# Tuning a minibinder against a carboxypeptidase regulatory-like domain

Target, a carboxypeptidase regulatory-like domain-containing protein from Gemmataceae (possibly one domain of it): MTSNLPSRRTALLLTFAFGVSFFTAGCGGPPKADVKGKVTLDGKPIANGSIEFFPIGGKGQTAAAIIKDGEYTVQTSVCNMKVSVNANTVVGKHKAYDTPDSPMIEVVKNIIPAKYNTSSELTADMKAGPNEHNFDLKSDDPKK

Starting minibinder: DLEEFIYQILFQKDPQSIRSLFFQYFFQFDGEKELDELFERMKKKLKKNKYERIRKFLLQLFEQFGDNLNFSPAQRSFAERMREYLRRQ

Structure prediction before any mutation:
Amino acid sequence: MTSNLPSRRTALLLTFAFGVSFFTAGCGGPPKADVKGKVTLDGKPIANGSIEFFPIGGKGQTAAAIIKDGEYTVQTSVCNMKVSVNANTVVGKHKAYDTPDSPMIEVVKNIIPAKYNTSSELTADMKAGPNEHNFDLKSDDPKK
Amino acid sequence: DLEEFIYQILFQKDPQSIRSLFFQYFFQFDGEKELDELFERMKKKLKKNKYERIRKFLLQLFEQFGDNLNFSPAQRSFAERMREYLRRQ
């Protein structure tokens, strides 16, 4: 990954020269994108998870939806989006309280590799009206 | 139930597991909760330092999720009330 910032030192001399030009081609405004899609991990529908959409390079609102039985629906702003997927599997149970009649709570583990959430490589460009974006994800190798 | 949800996320260590649980809970949330009543119960059940860790964690969680386009007005209002309440503690 090469993210180079432009030279800041030359920019200081040029900041006085122009009035503000408004290009509002970024995210937001009324129309919205109506998005649906399917999400799989290693070819299997994700039974329960979440999907988030973050505007790239502009202003706009984040959006999120749950993934249920490999499917999601969400309304987003019209812009290019970074996409983040998370899903859990149950790995154990634990008492909520230190009492005999305590309800049990599930202990979970995220099964989605970081390249699809914290370090996401996924994008989706949203257009006004209906959109379909599917994500076929792969788990990491069994060992690194 | 909000109290049960709070306990559910506290047993998780992974932030991304918590994000998925949060959205699964919050998209089903449909109303108001009495925050004073809930947090006074938690203060009585928990040691002070554990309560403070929970308060700070919940504040960070609700600040991260901001104004989500797909939250209802009631869900957004509740998230703002939660942030304000936790800041005043």
């Amino acid at each position: 990954m090469t993210s180079n910032l432009p030279s800041r030192r030359t920019a200081l001399l040029l900041t006085f020269a122009f009035g503000v030009s408004f290009f509002t081609a970024g995210c937001g405004g009324p129309p919205k994108a109506d998005v649906k899609g399917k999400v799989t991990l290693d070819g299997k529908p994700i039974a329960n998870g979440s999907i988030e959409f973050f505007p790239i390079g502009g202003k706009g609102q984040t959006a999120a939806a749950i993934i249920k039985d490999g499917e999601y629906t969400v309304q987003t702003s019209v812009c290019n989006m970074k996409v983040s997927v998370n899903a859990n599997t149950v790995v154990g149970k634990h008492k909520a309280y230190d009492t005999p009649d305590s309800p049990m709570i599930e202990v979970v583990k995220n099964i989605i590799p970081a390249k699809y959430n914290t370090s996401s490589e996924l994008t989706a460009d949203m257009k006004a009206g209906p959109n379909e974006h599917n994500f076929d994800l792969k788990s990491d190798d069994p060992k690194k | 139930d909000l109290e049960e949800f709070i306990y559910q996320i506290l047993f998780q260590k992974d932030p991304q597991s918590i994000r998925s649980l949060f959205f699964q809970y919050f998209f089903q949330f449909d109303g108001e909760k009495e925050l004073d009543e809930l947090f006074e119960r938690m203060k009585k059940k928990l040691k002070k330092n554990k309560y403070e860790r929970i308060r700070k964690f919940l504040l960070q969680l609700f600040e991260q999720f901001g104004d989500n386009l797909n939250f209802s007005p009631a869900q957004r209002s509740f998230a703002e009330r939660m942030r304000e309440y936790l800041r005043r503690q």

The site is mostly strands, edged by loops. The binder's first helix lies against target His94, Tyr97 and Ile105, its second crosses target Ser50, Glu52 and Ala64, and a later loop reaches target Gln61 and Thr62.

All structures here are computed, as is every verdict on binding; nothing is measured. Each candidate makes substitutions in the incumbent, the best binder so far, and is compared with it.

## Arginine in place of Ser17, methionine of Phe65, glutamine of Asn68

Problem: Ser17 hydrogen-bonds through its backbone to target Asn88, Phe65 grazes target Glu52, and Asn68 bonds to the target's Ala64 backbone. How do these replacements fare?

Solution: They are expected to reduce affinity greatly. No reliable bound structure emerges, and no single substitution can be blamed.

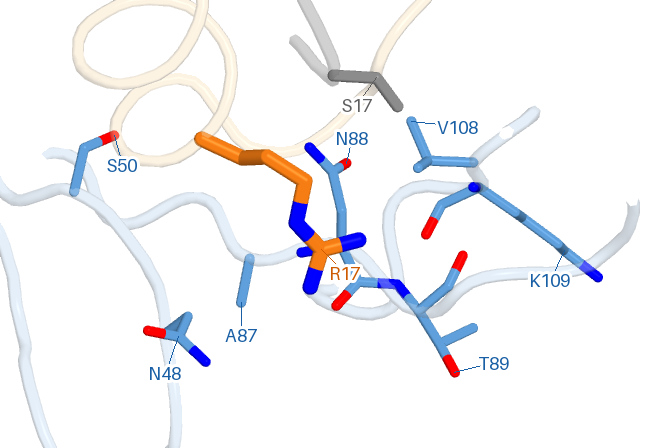
Arginine (orange) in place of Ser17 (gray), overlaid on the incumbent's pose near target Asn88 and Val108 (blue). Dashes in these pictures mark polar contacts in a single prediction; some don't hold up in repeat predictions, and the text doesn't count them.

## Asparagine in place of Ser20

Problem: Ser20, in the second helix, rests against target Ser50 and Asn86. What does a longer polar group do?

Solution: A large drop in affinity is predicted, with no dependable pose. The amide may fit poorly among its present neighbours, but there are no contacts to confirm this.

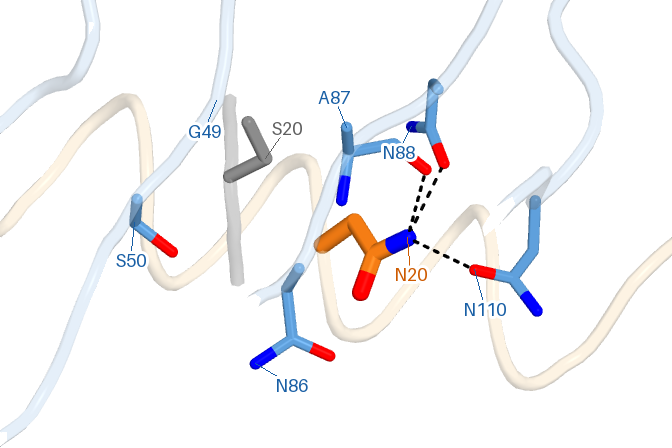
Asparagine in place of Ser20, near target Ser50, Asn86 and Asn88.

## Alanine in place of Ser17

Problem: Ser17 holds target Asn88 through its backbone. Does its hydroxyl matter?

Solution: Affinity is expected to stay about level, so the incumbent remains. Alanine keeps the bond, which needs no side chain, and touches target Val108 and Lys109.

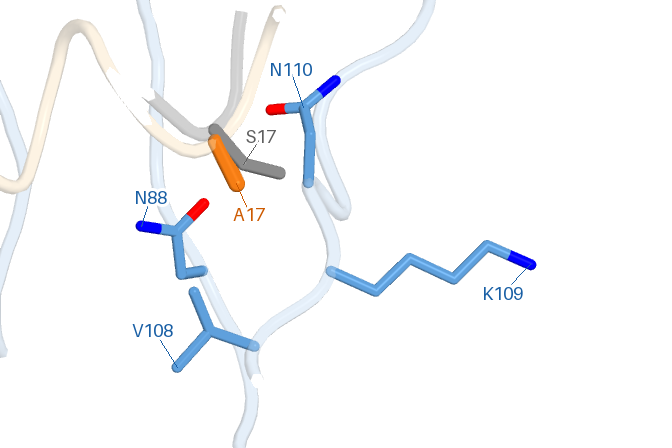
Alanine in place of Ser17, with target Asn88, Val108 and Lys109.

## Isoleucine in place of Phe27

Problem: Phe27, also in the second helix, covers target Ala64, Ala65 and Ile66. Can another hydrophobic residue serve?

Solution: Isoleucine is expected to reduce affinity sharply, and the binder's placement becomes uncertain. A short, branched side chain probably covers this patch less well than a ring.

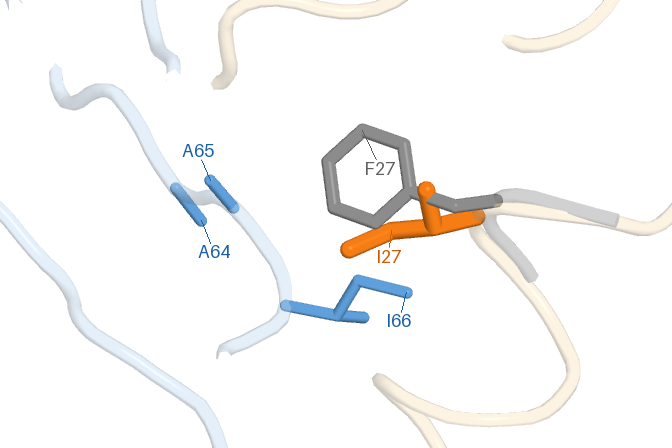
Isoleucine in place of Phe27, overlaid on the incumbent's pose beside target Ala64, Ala65 and Ile66.

## Tryptophan in place of Phe65

Problem: Phe65, in the fourth helix, only brushes target Glu52. What follows from a larger ring?

Solution: Predicted affinity hardly moves, and the incumbent stays. Tryptophan hydrogen-bonds to target Glu52 and, by its backbone, to target Thr62. Lost packing at binder Ser20 and Phe27 may offset these gains.

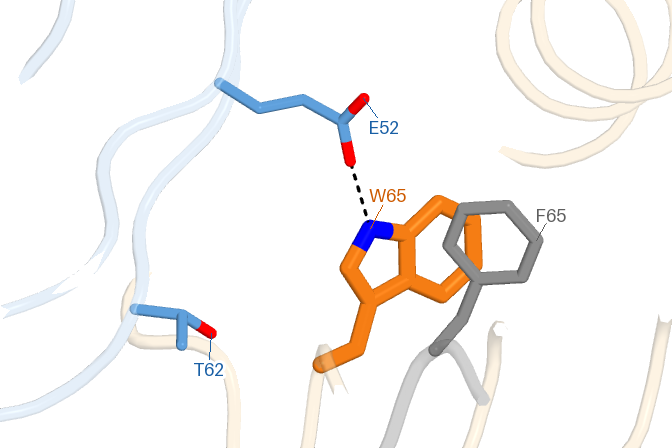
Tryptophan in place of Phe65, with target Glu52 and Thr62.

## Glycine in place of Gln16, asparagine of Ser20, alanine of Asn68

Problem: Gln16 hydrogen-bonds to target Asn86, Ser20 lies against target Ser50 and Asn86, and Asn68 contacts target Ala63 and Ala64. What happens when two shrink and one grows?

Solution: This candidate is expected to enhance affinity greatly and becomes the incumbent. Asn20 hydrogen-bonds to target Ser50, Asn88 and the Asn86 backbone, while Gly16 and Ala68 make little contact. Binder Phe65 now nestles against target Glu52, Phe54 and Thr62 through Ala64.

Asparagine alone fared badly, so its value evidently depends on its companions. Glycine, a helical turn away, may let it settle in, though the contributions cannot be separated.

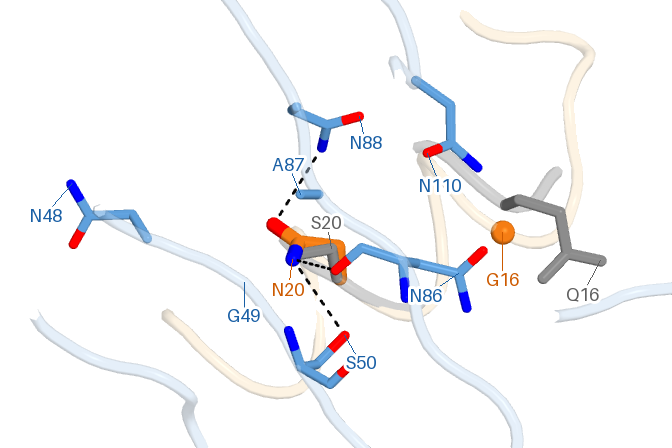
Asparagine in place of Ser20 and glycine in place of Gln16, with target Ser50, Asn86 and Asn88.

## Phenylalanine in place of Arg19, tyrosine of Leu21, valine of Ala68

Problem: Arg19 forms a salt bridge with target Glu52, Leu21 touches target Val108, and Ala68 skims target Gln61 through Ala63. How does this trio fare?

Solution: Modelled affinity falls steeply, and no convincing complex forms. Losing the charge pair is one plausible cause.

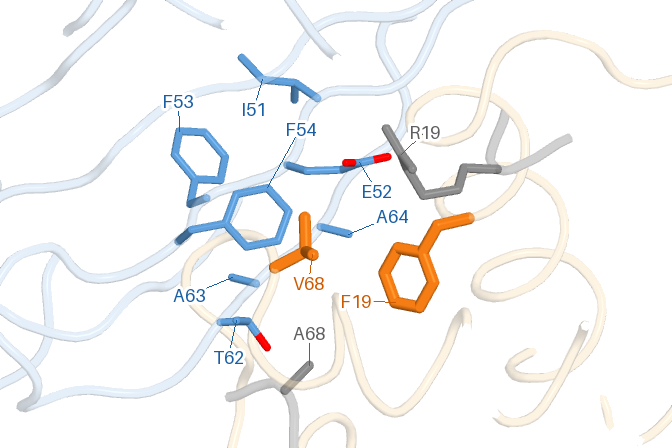
Valine in place of Ala68 and phenylalanine in place of Arg19, overlaid on the incumbent's pose near target Glu52 and Ala63.

## Phenylalanine in place of Leu21, asparagine of Leu69, glutamate of Asn70

Problem: Leu21 meets target Val108. In the loop, Leu69 lies against target Lys32, Gln61, Gln75 and Thr76, and Asn70 bonds to the target's Ala64 backbone. What changes?

Solution: Together these are expected to reduce affinity greatly. All three new residues merely graze the target, and binder Asn20 loses its bonds to target Asn86 and Asn88. The loop's loosened grip probably contributes.

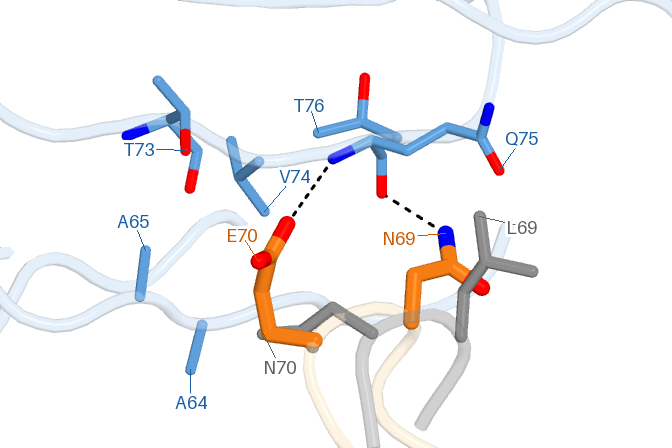
Glutamate in place of Asn70 and asparagine in place of Leu69 near target Val74, Gln75 and Thr76, with the old binder overlaid on the new pose.

## Alanine in place of Gly16, methionine of Phe23, glutamate of Ala68

Problem: Gly16 and Ala68 have only glancing contacts, while Phe23 spans target Ser50, Glu52 and Ala64. What is the combined effect?

Solution: Much weaker binding is predicted, without a trustworthy pose. Flexible methionine may replace the flat ring poorly, or the two small positions may resent added bulk.

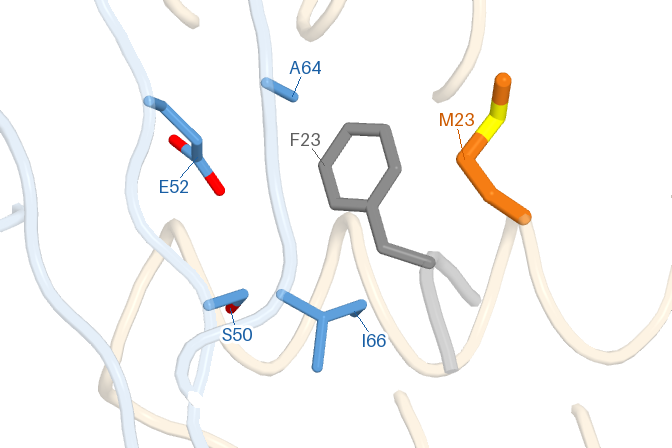
Methionine in place of Phe23, overlaid on the incumbent's pose near target Ser50, Glu52 and Ala64.

## Leucine in place of Phe27

Problem: Phe27 now rests on target Ala64 and Ile66. How does leucine compare?

Solution: It is expected to reduce affinity. Leucine touches target Ala65 and Ile66 but misses target Ala64, suggesting that the ring's breadth helps.

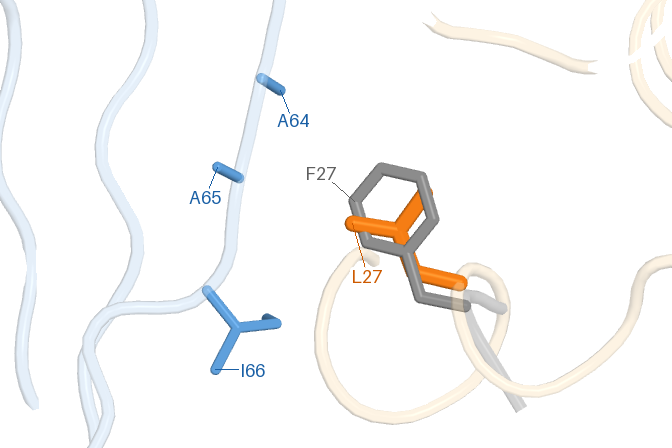
Leucine in place of Phe27, with target Ala64, Ala65 and Ile66.

## Lysine in place of Gln8, leucine of Arg19, aspartate of Phe27

Problem: Gln8 leans on target Ile105, Arg19 pairs with target Glu52, and Phe27 covers target Ala64 and Ile66. What does rearranging charge do?

Solution: Predicted affinity plunges, and no pose is credible. Removing a salt bridge and putting charge on a hydrophobic patch could both be costly.

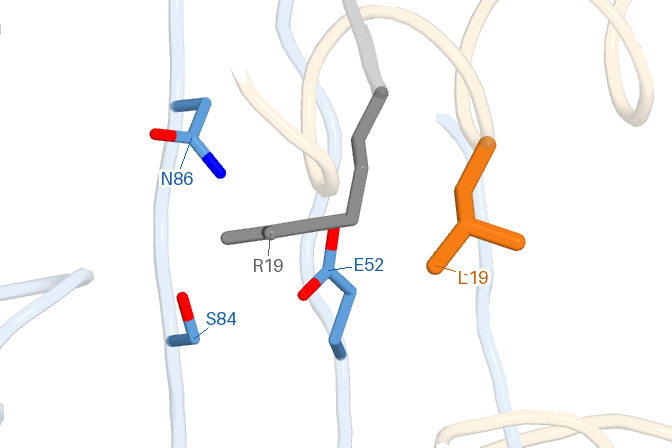
Leucine in place of Arg19, overlaid on the incumbent's pose near target Glu52 and Asn86.

## Leucine in place of Phe65

Problem: Phe65 sits against target Glu52, Phe54 and Thr62 through Ala64. Is an aliphatic side chain equivalent?

Solution: Affinity is expected to decline. Leucine's only contact is a backbone hydrogen bond to target Thr62, so it apparently cannot fill the ring's space.

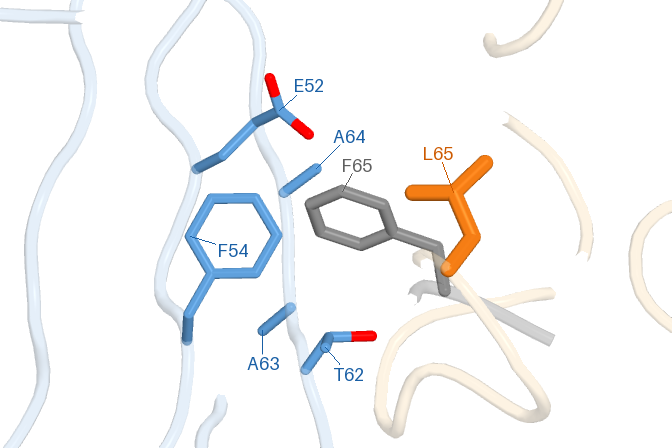
Leucine in place of Phe65, with target Glu52, Phe54 and Thr62.

## Asparagine in place of Glu4, tyrosine of Phe65, serine of Asp67

Problem: Glu4 touches target Ile105, Phe65 lies by target Phe54, and Asp67's backbone bonds to target Gln61. How do these three fare?

Solution: The prediction is a large loss of affinity. Each replacement makes only faint contact, and binder Asn20 lets go of target Asn86 and Asn88. Tyrosine's hydroxyl may disturb the ring's seating, though it is not tested alone.

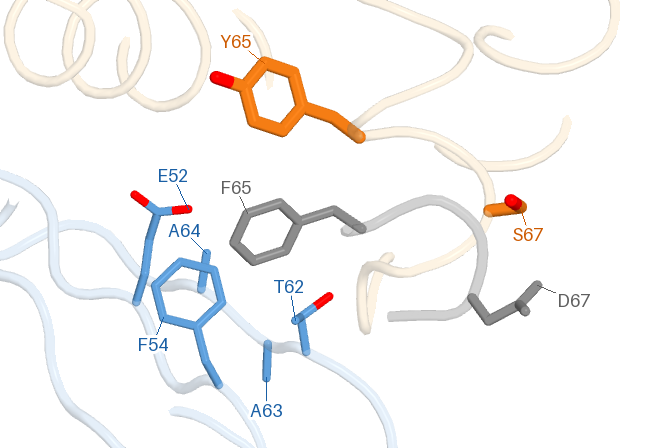
Tyrosine in place of Phe65 and serine in place of Asp67, near target Glu52, Phe54 and Thr62.

## Tyrosine in place of Glu3, Gln8 and Asn20

Problem: Glu3 brushes target Tyr97, Gln8 touches target Ile105, and Asn20 bonds to target Ser50, Asn86 and Asn88. What do three rings bring?

Solution: They are expected to reduce affinity severely, leaving no reliable pose. Tyrosine at binder position 20 is probably too large to reproduce the amide's bonds.

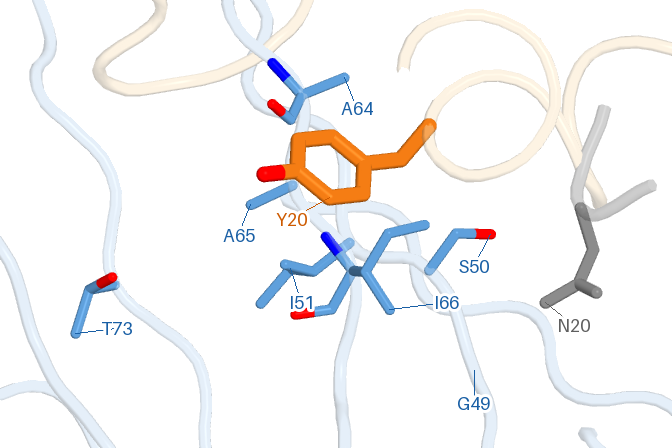
Tyrosine in place of Asn20, overlaid on the incumbent's pose near target Gly49, Ser50 and Ile66.

## Alanine in place of Ser17, in new surroundings

Problem: Now flanked by Gly16, Ser17 hydrogen-bonds to target Asn88 and the Asn110 backbone. What does removing its hydroxyl do here?

Solution: This time alanine is expected to enhance affinity, and it is carried forward. Only its backbone bond to target Asn88 remains, and binder Asp14 loses a bond to target Asn110, so contacts do not explain the gain. Alanine's preference for helices may help beside a flexible glycine.

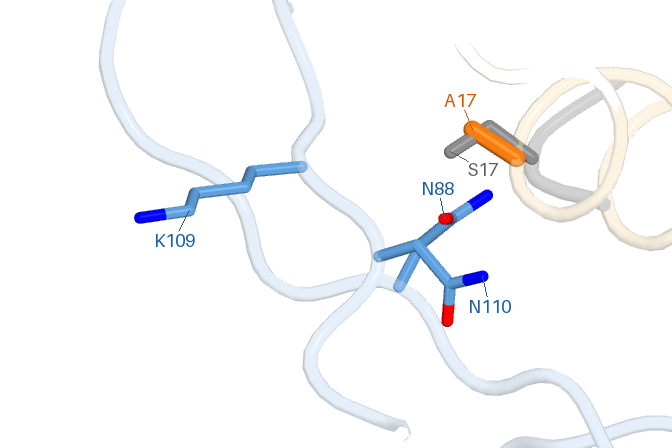
Alanine in place of Ser17, with target Asn88, Lys109 and Asn110.

## Tyrosine in place of Phe11, arginine of Lys47, histidine of Phe65

Problem: Phe11 rests on target His94, Lys47 has no lasting target contact, and Phe65 packs around target Phe54. What results?

Solution: Computed affinity drops greatly. The binder shifts, Tyr11 adds contact with target Ile105, and neither Arg47 nor His65 holds the target. The smaller, more polar histidine may be a poor anchor.

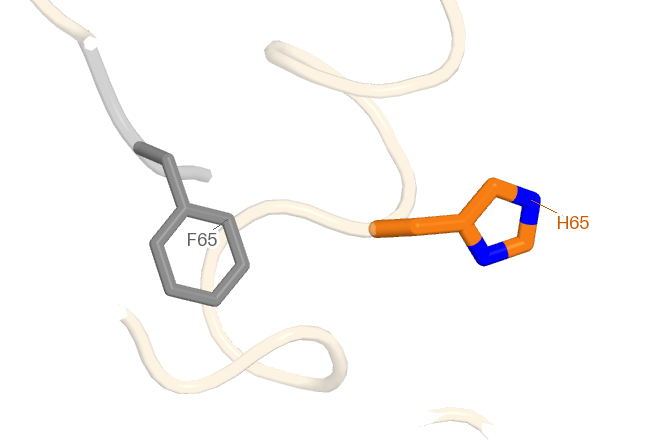
Histidine in place of Phe65, with the old binder overlaid on the new pose and no target residue close enough to draw.

## Histidine in place of Tyr7, leucine of Phe27, alanine of Leu69

Problem: Tyr7 touches target Ala96, Tyr97 and Ile105, and Phe27 covers target Ala64 through Ile66. Leu69 meets target Lys32, Gln61 and Thr76, and bonds backbone to backbone with target Thr62. What does trimming all three do?

Solution: Affinity is expected to be roughly preserved, and the incumbent stays. His7 keeps its packing and adds a bond to the target's Ala96 backbone, perhaps compensating for Leu27 missing target Ala64. Ala69 loses target Lys32 but retains the backbone bond.

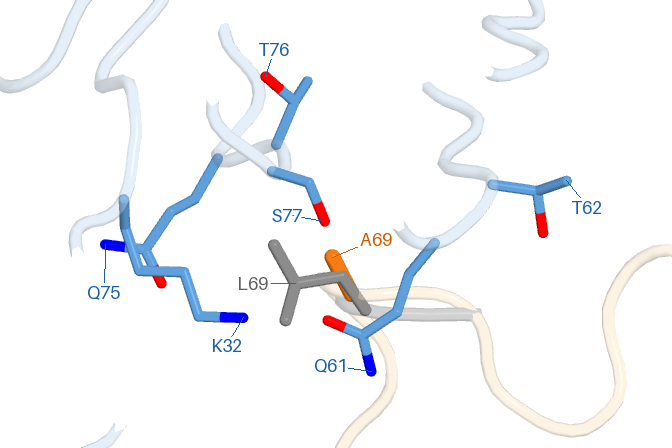
Alanine in place of Leu69, with target Lys32, Gln61, Thr62 and Thr76.

## Tyrosine in place of Phe11, proline of Gln28, histidine of Phe65

Problem: Phe11 contacts target His94, Gln28 has no regular partner on the target, and Phe65 lies against target Glu52 and Phe54. How does this combination fare?

Solution: It is expected to reduce affinity greatly. The binder adopts a different pose, with Tyr11 bonding to the target's Ala96 backbone and Pro28 and His65 unengaged. Histidine is again a suspect, but tyrosine accompanies it both times, and proline may distort the second helix.

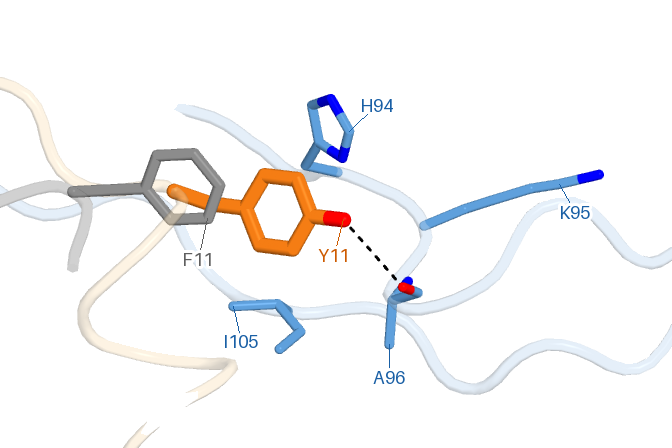
Tyrosine in place of Phe11, with target His94, Ala96 and Ile105.

## What the target asks of a binder

The best design carries Gly16, Ala17, Asn20 and Ala68, and is predicted to bind far better than the start: DLEEFIYQILFQKDPGAIRNLFFQYFFQFDGEKELDELFERMKKKLKKNKYERIRKFLLQLFEQFGDALNFSPAQRSFAERMREYLRRQ

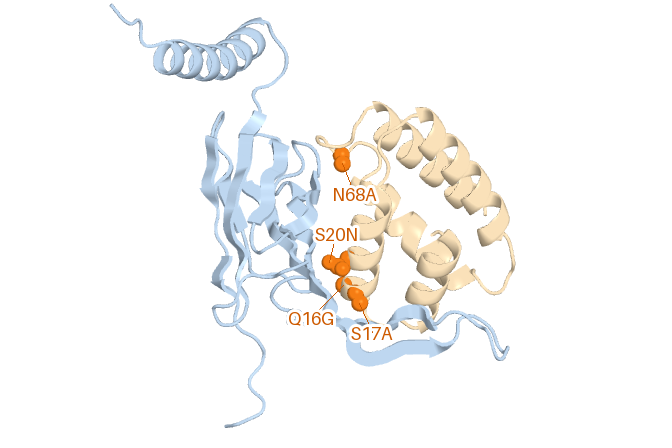
The final complex, with the target pale blue, the binder pale orange and side chains that differ from the start as orange spheres.

The predictions favor a second helix with Asn20 bonding to target Ser50, Asn86 and Asn88, provided it comes with small residues: Gly16 and Ala68 arrive with it, and Ala17 helps afterwards. The best design also keeps Arg19's positive charge against target Glu52 and Phe23's ring across target Ser50 and Ala64, although neither is tested alone.

Phenylalanine is favored at binder position 27, over target Ala64 through Ile66, and at 65, beside target Phe54. At the edges, binder Tyr7 and Phe11 cover the target's His94 to Ile105 region, while the loop at binder positions 67 to 70 holds on partly through backbone bonds. Binder positions 7 and 69 appear to accept smaller residues.

The predictions argue against aliphatic replacements for Phe27 or Phe65 on their own. Less certainly, they disfavor polar rings at binder position 65, bulk at 20 or 68, and losing Arg19. They also favor judging each substitution among its neighbours, since the same one can fare differently in different company.